Engineer: The target is a bacterial DUF433 domain-containing protein.

Target sequence: MTARIIDRGRGPEIEGTRITVYDVVDYWRKGWQHDQIAGLFRLPPDDVQEAIRYIEQHHDEVMAEYQKILDRHRSYEYPADVKERLRRNREKFQARLAELQAT

Starting minibinder: GMTLEELVREFVRDEVKILKDAGIDVDDGEFEAEFEYKGVKLKVTFRVLYFDEDDNPIIPILIEKQ

Folding the sequences together gives this model.
Amino acid sequence: MTARIIDRGRGPEIEGTRITVYDVVDYWRKGWQHDQIAGLFRLPPDDVQEAIRYIEQHHDEVMAEYQKILDRHRSYEYPADVKERLRRNREKFQARLAELQAT
Amino acid sequence: GMTLEELVREFVRDEVKILKDAGIDVDDGEFEAEFEYKGVKLKVTFRVLYFDEDDNPIIPILIEKQ
């Protein structure tokens, strides 16, 4: 049985999951096929296909909300202590990358 | 030895932990970071989609050449 697309306050999502159609848009807009997306998300391909059908049937509304989500994320300012911890994690990652590149 | 993929997964795990510990909703959007590896500019994109039956986060990670 293919899952329905329902809205529990986070926008249209795949029933039984927390995966929204906007999560699917991240890959669909890049040309990924439903089975590729399903493999990545560990979901039945038919459920992802249902999400894609929803995206196509409600295209303008979905893409408008998707753009708002991207804008909100781009503009969010973390507290200063969180920024510092993220910065330190980035520095650690860069040091580990340098080690990995060395022969 | 550690692979690039393994190192990126460690980075993502730690990033998610920092955000979760701070009370930031890690499953309300996509996160990204840019880095360079062997002269190639790359971008990692990730988010927590859900937790499995063992309470492990499922975090799709995509690495793209810029």
């Amino acid at each position: 049985m293919t899952a329905r697309i329902i809205d529990r306050g986070r926008g249209p999502e795949i029933e039984g999951t927390r995966i929204t159609v906007y999560d699917v848009v991240d890959y669909w807009r890049k040309g990924w096929q439903h089975d590729q997306i399903a493999g990545l998300f560990r979901l039945p391909p038919d459920d992802v296909q249902e999400a894609i059908r929803y995206i196509e049937q409600h295209h303008d509304e979905v893409m408008a909300e998707y753009q708002k989500i991207l804008d909100r994320h781009r503009s969010y300012e973390y507290p200063a202590d969180v920024k510092e911890r993220l910065r330190r994690n980035r520095e650690k990652f860069q040091a580990r990358l340098a080690e990995l590149q060395a022969t | 030895g550690m692979t690039l993929e393994e190192l990126v997964r460690e980075f993502v795990r730690d990033e998610v932990k920092i955000l979760k510990d701070a009370g930031i909703d890690v499953d309300d959007g996509e996160f990204e970071a840019e880095f360079e590896y062997k002269g190639v500019k790359l971008k990692v994109t990730f988010r927590v989609l859900y937790f499995d039956e063992d309470d492990n986060p499922i975090i799709p990670i995509l690495i793209e050449k810029q």

Analyst: All structures and effects discussed here are a model's predictions, plausible but never measured.

Engineer: What happens with tryptophan in place of the binder's Phe11 and aspartate in place of Glu15?

Analyst: The pair is predicted to be neutral, so the starting design remains the template. Tryptophan lies against the target's Asn89, Arg90 and Phe93, as phenylalanine does. The shorter Asp15 keeps its hydrogen bond to Asn89 but loses the salt bridge to Arg90.

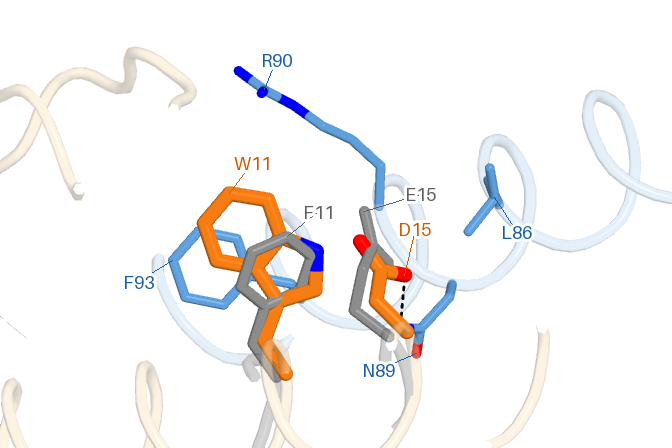
Tryptophan in place of Phe11 and aspartate in place of Glu15, with old side chains gray, new ones orange, and target Leu86, Asn89, Arg90 and Phe93 blue. Only one of the repeated predictions is pictured each time, with dashes for its possible hydrogen bonds; the text counts only contacts that most of the models share.

Engineer: Aspartate in place of Glu30, with tyrosine in place of Phe35?

Analyst: Predicted binding is about the same. Asp30 leaves an acid near the target's Asp26, now also near Asp23, and loses a backbone hydrogen bond to His73. Tyr35 preserves the aromatic contact with target Phe93 and Leu97.

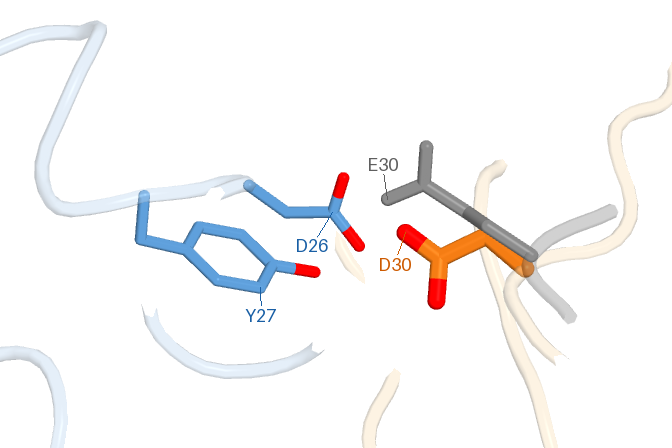
Aspartate in place of Glu30, near target Asp26 and Tyr27.

Engineer: Arginine in place of Glu30, and tyrosine in place of Arg47?

Analyst: This is predicted to be neutral too. Arg30 gains salt bridges to target Asp23 and Asp26, while Tyr47 trades its predecessor's bridges to those same acids for hydrogen bonds. Moving the positive charge may simply be an even exchange.

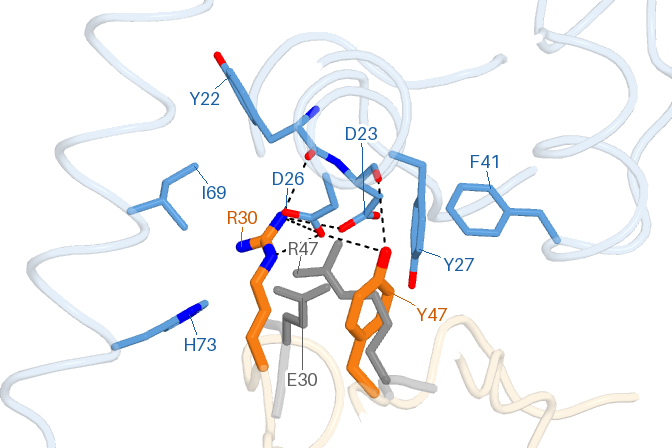
Arginine in place of Glu30 and tyrosine in place of Arg47, around target Tyr22, Asp23 and Asp26.

Engineer: Tyrosine in place of Phe11, and isoleucine in place of Leu62?

Analyst: Predicted binding is essentially unchanged. Tyr11 holds target Asn89 and Phe93 but no longer rests on Arg90. Ile62, as hydrophobic as leucine, still meets the target's Tyr27 and Trp32.

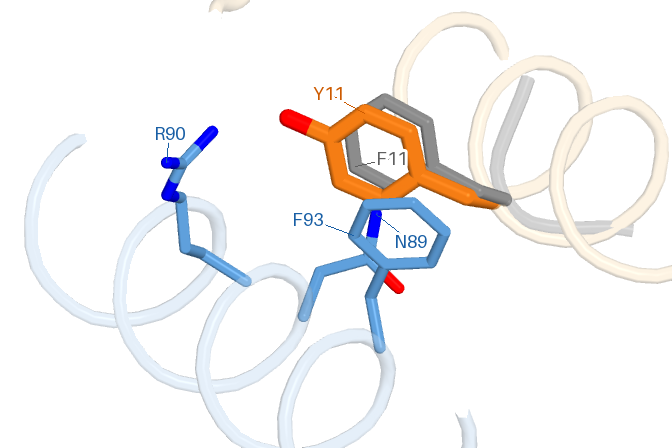
Tyrosine in place of Phe11, beside target Asn89, Arg90 and Phe93.

Engineer: Tryptophan in place of Phe11, with arginine in place of Gly29?

Analyst: This variant is predicted to bind better and becomes the template. Trp11 keeps the same partners, while Arg29 lies against target His73, which glycine only grazes. That added surface may help, though neither replacement is tested alone. The binder's Glu34 gains a backbone hydrogen bond to target Arg90, and Glu30 no longer crowds target Asp26.

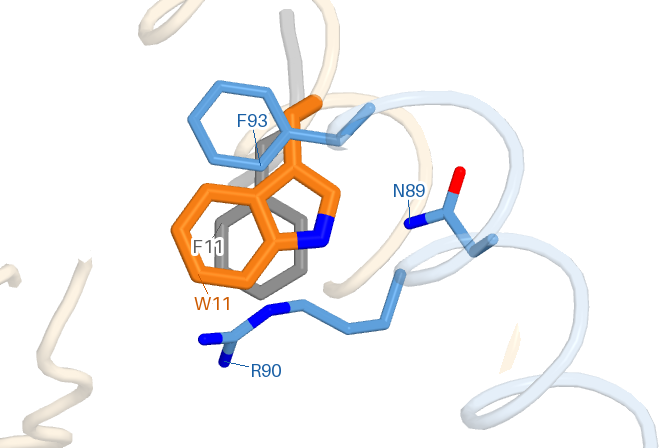
Tryptophan in place of Phe11, against target Asn89, Arg90 and Phe93.

Engineer: Asparagine in place of Asp14, and serine in place of Tyr37?

Analyst: Together they are predicted to weaken binding. Asn14 swaps a salt bridge with target Lys92 for a hydrogen bond to Asn89. Tyrosine spans target Leu97, Leu100 and Gln101, but little serine reaches only Leu97, probably leaving hydrophobic surface uncovered.

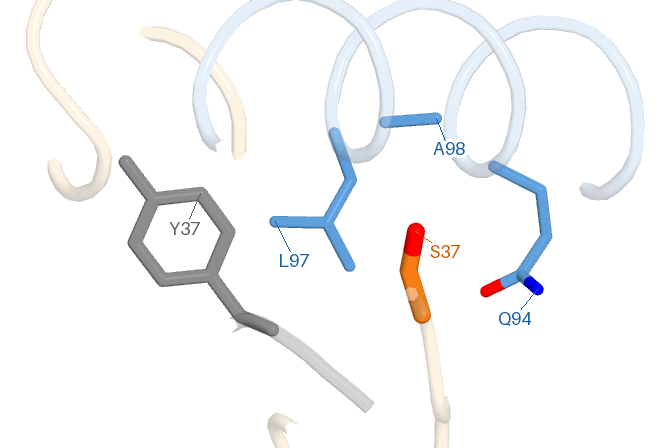
Serine in place of Tyr37, near target Leu97, with the old binder laid onto the new pose.

Engineer: Phenylalanine in place of Ala22, and histidine in place of Arg29?

Analyst: Predicted binding is weaker. Yet Phe22 extends onto target Asp81, Val82 and Arg85, and His29 adds a hydrogen bond to His73. The binder's Glu30 returns close to target Asp26, so repulsion may outweigh those gains.

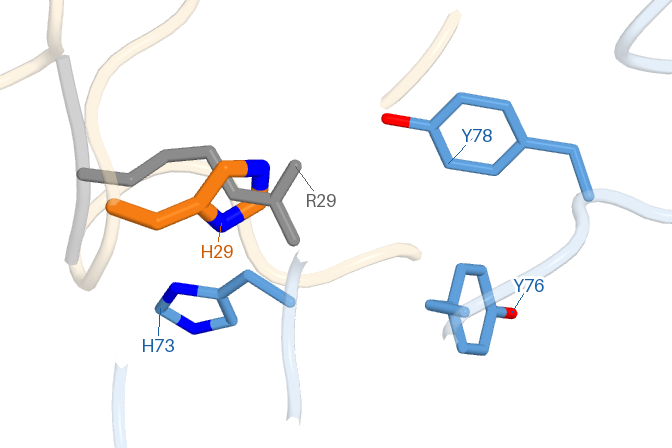
Histidine in place of Arg29, near target His73, Tyr76 and Tyr78.

Engineer: Alanine in place of Arg29, and proline in place of Glu30?

Analyst: The combination is predicted to be neutral. In the template, Glu30 hydrogen-bonds to target Tyr27 and pairs with Lys30. Proline instead touches target Asp26 and Leu70, with a backbone hydrogen bond to His73, and Ala29 still contacts His73. The loop apparently has another workable arrangement.

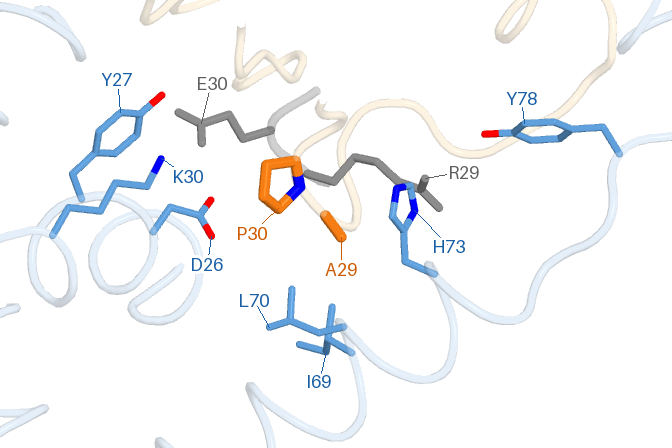
Alanine in place of Arg29 and proline in place of Glu30, among target Asp26, Leu70 and His73.

Engineer: Phenylalanine in place of Tyr37, and isoleucine in place of Leu49?

Analyst: These are predicted to strengthen binding, and both enter the template. Phe37 covers target Leu97, Leu100 and Gln101 without the hydroxyl, which may suit this largely nonpolar patch. Ile49 keeps target Phe41 and also reaches Arg42. Either replacement could be responsible.

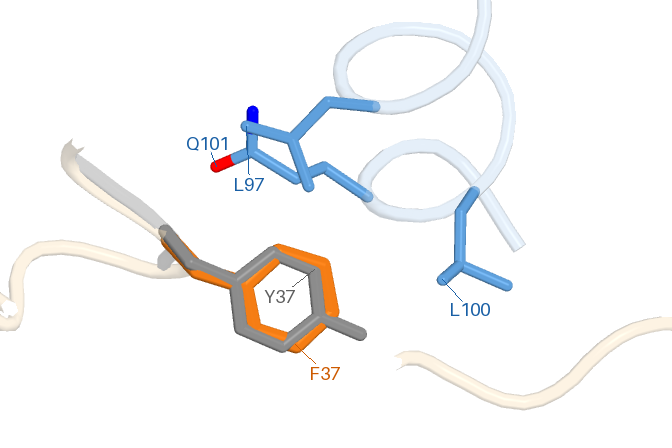
Phenylalanine in place of Tyr37, against target Leu97, Leu100 and Gln101.

Engineer: Glutamate in place of Asp21, and tyrosine in place of Arg29?

Analyst: This variant is predicted to bind far worse. The longer Glu21 gains a salt bridge to target Arg85, but Tyr29 leaves His73 for Tyr78. The binder's Glu30 loses its bridge to target Lys30, and Arg47 its hydrogen bond to target Tyr27, suggesting a displaced loop.

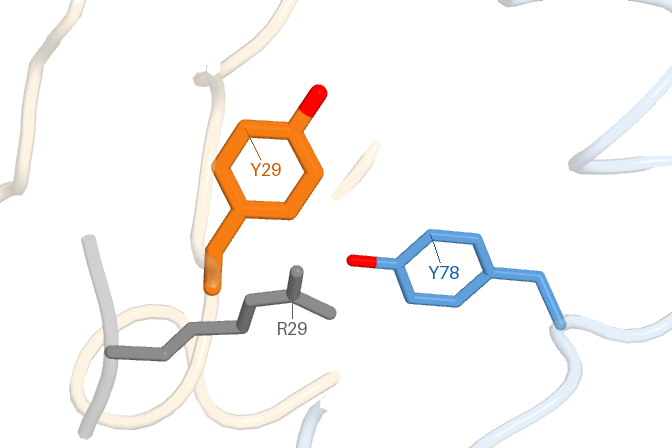
Tyrosine in place of Arg29, beside target Tyr78, with the old binder laid onto the new pose.

Engineer: Phenylalanine in place of Leu4, and threonine in place of Arg29?

Analyst: Predicted binding is again much weaker. Phe4 settles on target Leu97, which leucine only brushes, while Thr29 exchanges packing against His73 for a backbone hydrogen bond. The binder's Glu30 and Arg47 both lose hydrogen bonds to target Tyr27, a possible source of the drop.

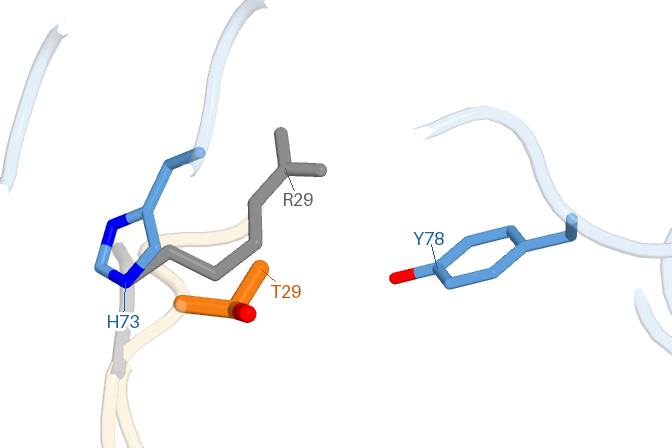
Threonine in place of Arg29, near target His73 and Tyr78, with the old binder laid onto the new pose.

Engineer: Aspartate in place of Glu15, and leucine in place of Glu30?

Analyst: The pair is predicted to be deleterious. Asp15 retains target Leu86 and Asn89, so suspicion falls on Leu30, whose side chain cannot replace glutamate's polar bonds to target Tyr27 and Lys30. The binder's Arg47 also comes away from target Tyr27 and Phe41.

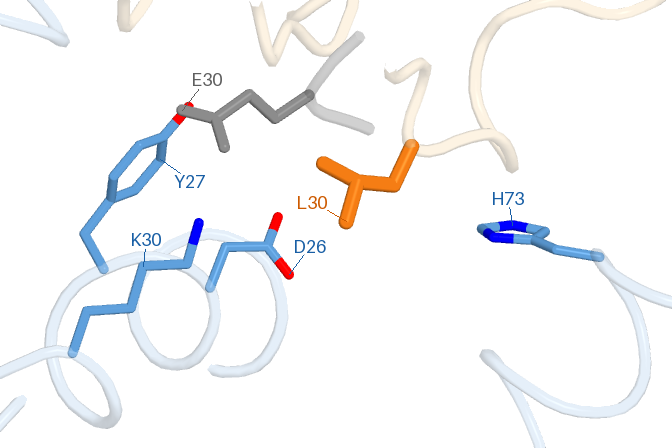
Leucine in place of Glu30, near target Tyr27, Lys30 and His73.

Engineer: Threonine in place of both Glu15 and Asp28?

Analyst: That is predicted to weaken binding. Thr15 still hydrogen-bonds to target Asn89 but falls short of Leu86, and Thr28, like aspartate, makes only glancing contact. The hydrogen bonds from binder Glu30 and Arg47 to target Tyr27 disappear here too.

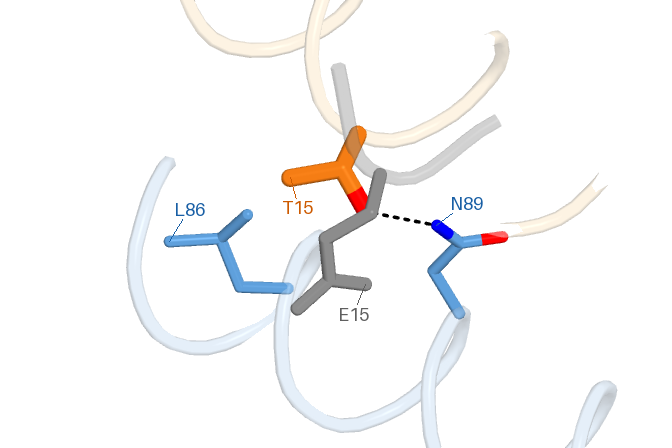
Threonine in place of Glu15, beside target Leu86 and Asn89.

Engineer: Phenylalanine in place of Asp27, and tyrosine in place of Lys38?

Analyst: The variant is predicted to bind worse. Tyr38 holds target Gln101 just as lysine does. Phe27 rests against target Arg18 but cannot form aspartate's salt bridge, which may be the cost. The binder's Asp28 also approaches the like-charged target Asp23.

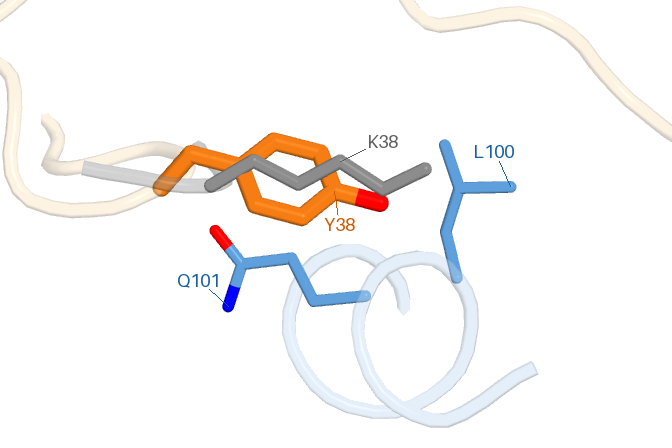
Tyrosine in place of Lys38, near target Leu100 and Gln101.

Engineer: Proline in place of both Arg29 and Glu30?

Analyst: Predicted binding is far weaker. Pro29 touches target Ile69 and His73, but Pro30 meets only Asp26, and binder Arg47 loses target Tyr27 and Phe41. Since Pro30 is tolerated beside alanine in an earlier template, consecutive prolines may overconstrain the loop.

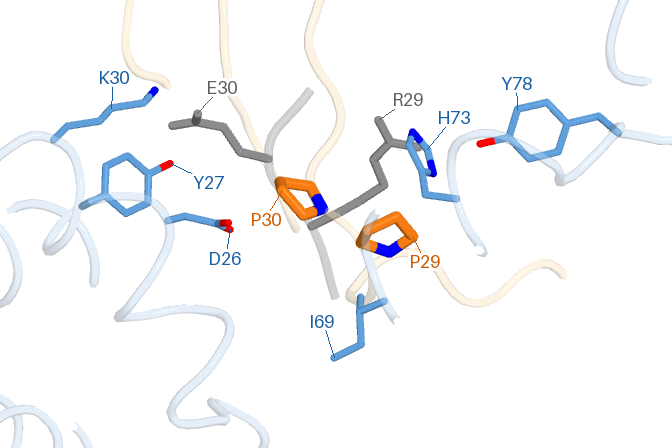
Proline in place of Arg29 and Glu30, among target Asp26, Ile69 and His73.

Engineer: Leucine in place of Asp21, and glutamine in place of Glu30?

Analyst: These are predicted to be deleterious. Position 21 goes from skimming target Arg85 to having no lasting partner. Uncharged Gln30 abandons target Tyr27 and Lys30 for Leu70 and His73, and binder Arg47 again loses Tyr27 and Phe41, plausibly loosening this region.

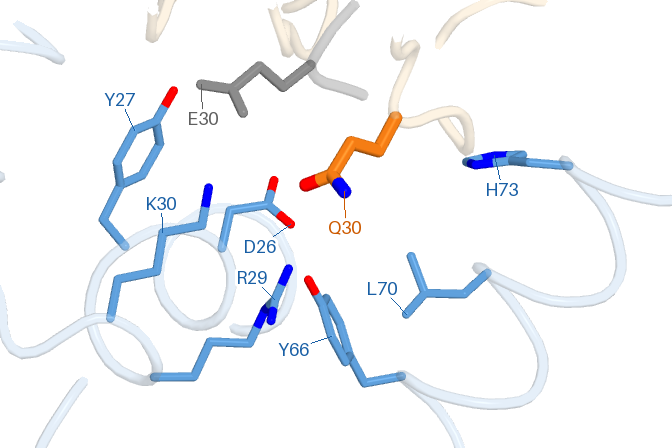
Glutamine in place of Glu30, near target Tyr27, Lys30, Leu70 and His73.

Engineer: Leucine in place of Asp14, and asparagine in place of Asp28?

Analyst: This variant is predicted to bind better and becomes the template. Leu14 gives up the salt bridge to target Lys92 and leans on Asn89. Where Asp28 hardly engages, Asn28 hydrogen-bonds to target Arg10, Asp23 and the backbone of Arg18. A neutral amide can donate and accept hydrogen bonds without repelling Asp23, a likely advantage, although Leu14 may contribute.

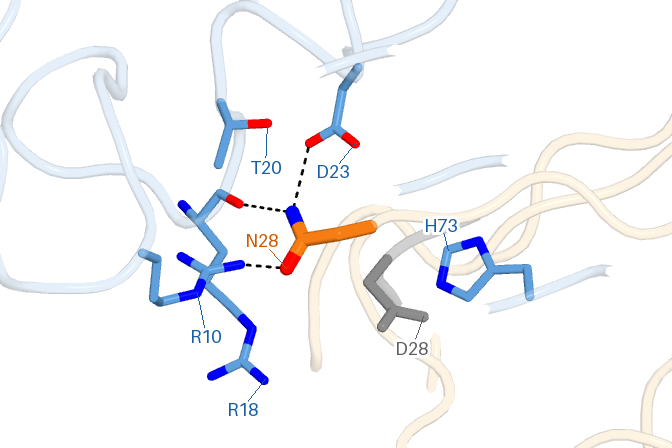
Asparagine in place of Asp28, among target Arg10, Arg18 and Asp23.

Engineer: Which design is best overall?

Analyst: That last one, predicted to bind far better than the start. It carries forward Trp11, Leu14, Asn28, Arg29, Phe37 and Ile49.

Final sequence: GMTLEELVREWVRLEVKILKDAGIDVDNREFEAEFEFKGVKLKVTFRVIYFDEDDNPIIPILIEKQ

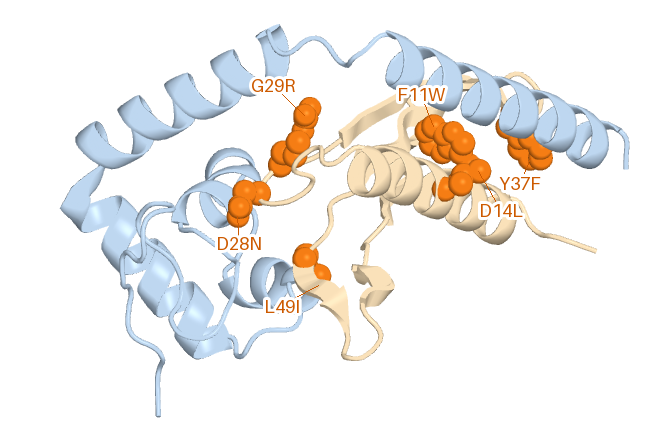
The final complex, with the target pale blue, the binder pale orange and side chains differing from the start as orange spheres.

Engineer: What does this target want from a binder?

Analyst: The predictions favor hydrophobic cover along the target's helical stretch from Val82 to Leu100. The binder supplies it through Leu7, Ile18, Leu19 and aromatic rings at 11, 35 and 37, with Glu15 hydrogen-bonding to target Asn89. Binder Ile49 covers target Phe41 and Arg42.

The charged region calls for matched polar groups: binder Asp27 facing target Arg18, Asn28 between Arg10 and Asp23, Arg29 against His73, Glu30 at Tyr27 and Lys30, and Arg47 at Asp23 and Asp26.

The predictions discourage serine at binder position 37, tyrosine or threonine at 29, consecutive prolines at 29 and 30, and most changes that detach Glu30 and Arg47 from target Tyr27. Because the replacements come in pairs, each individual preference remains an inference.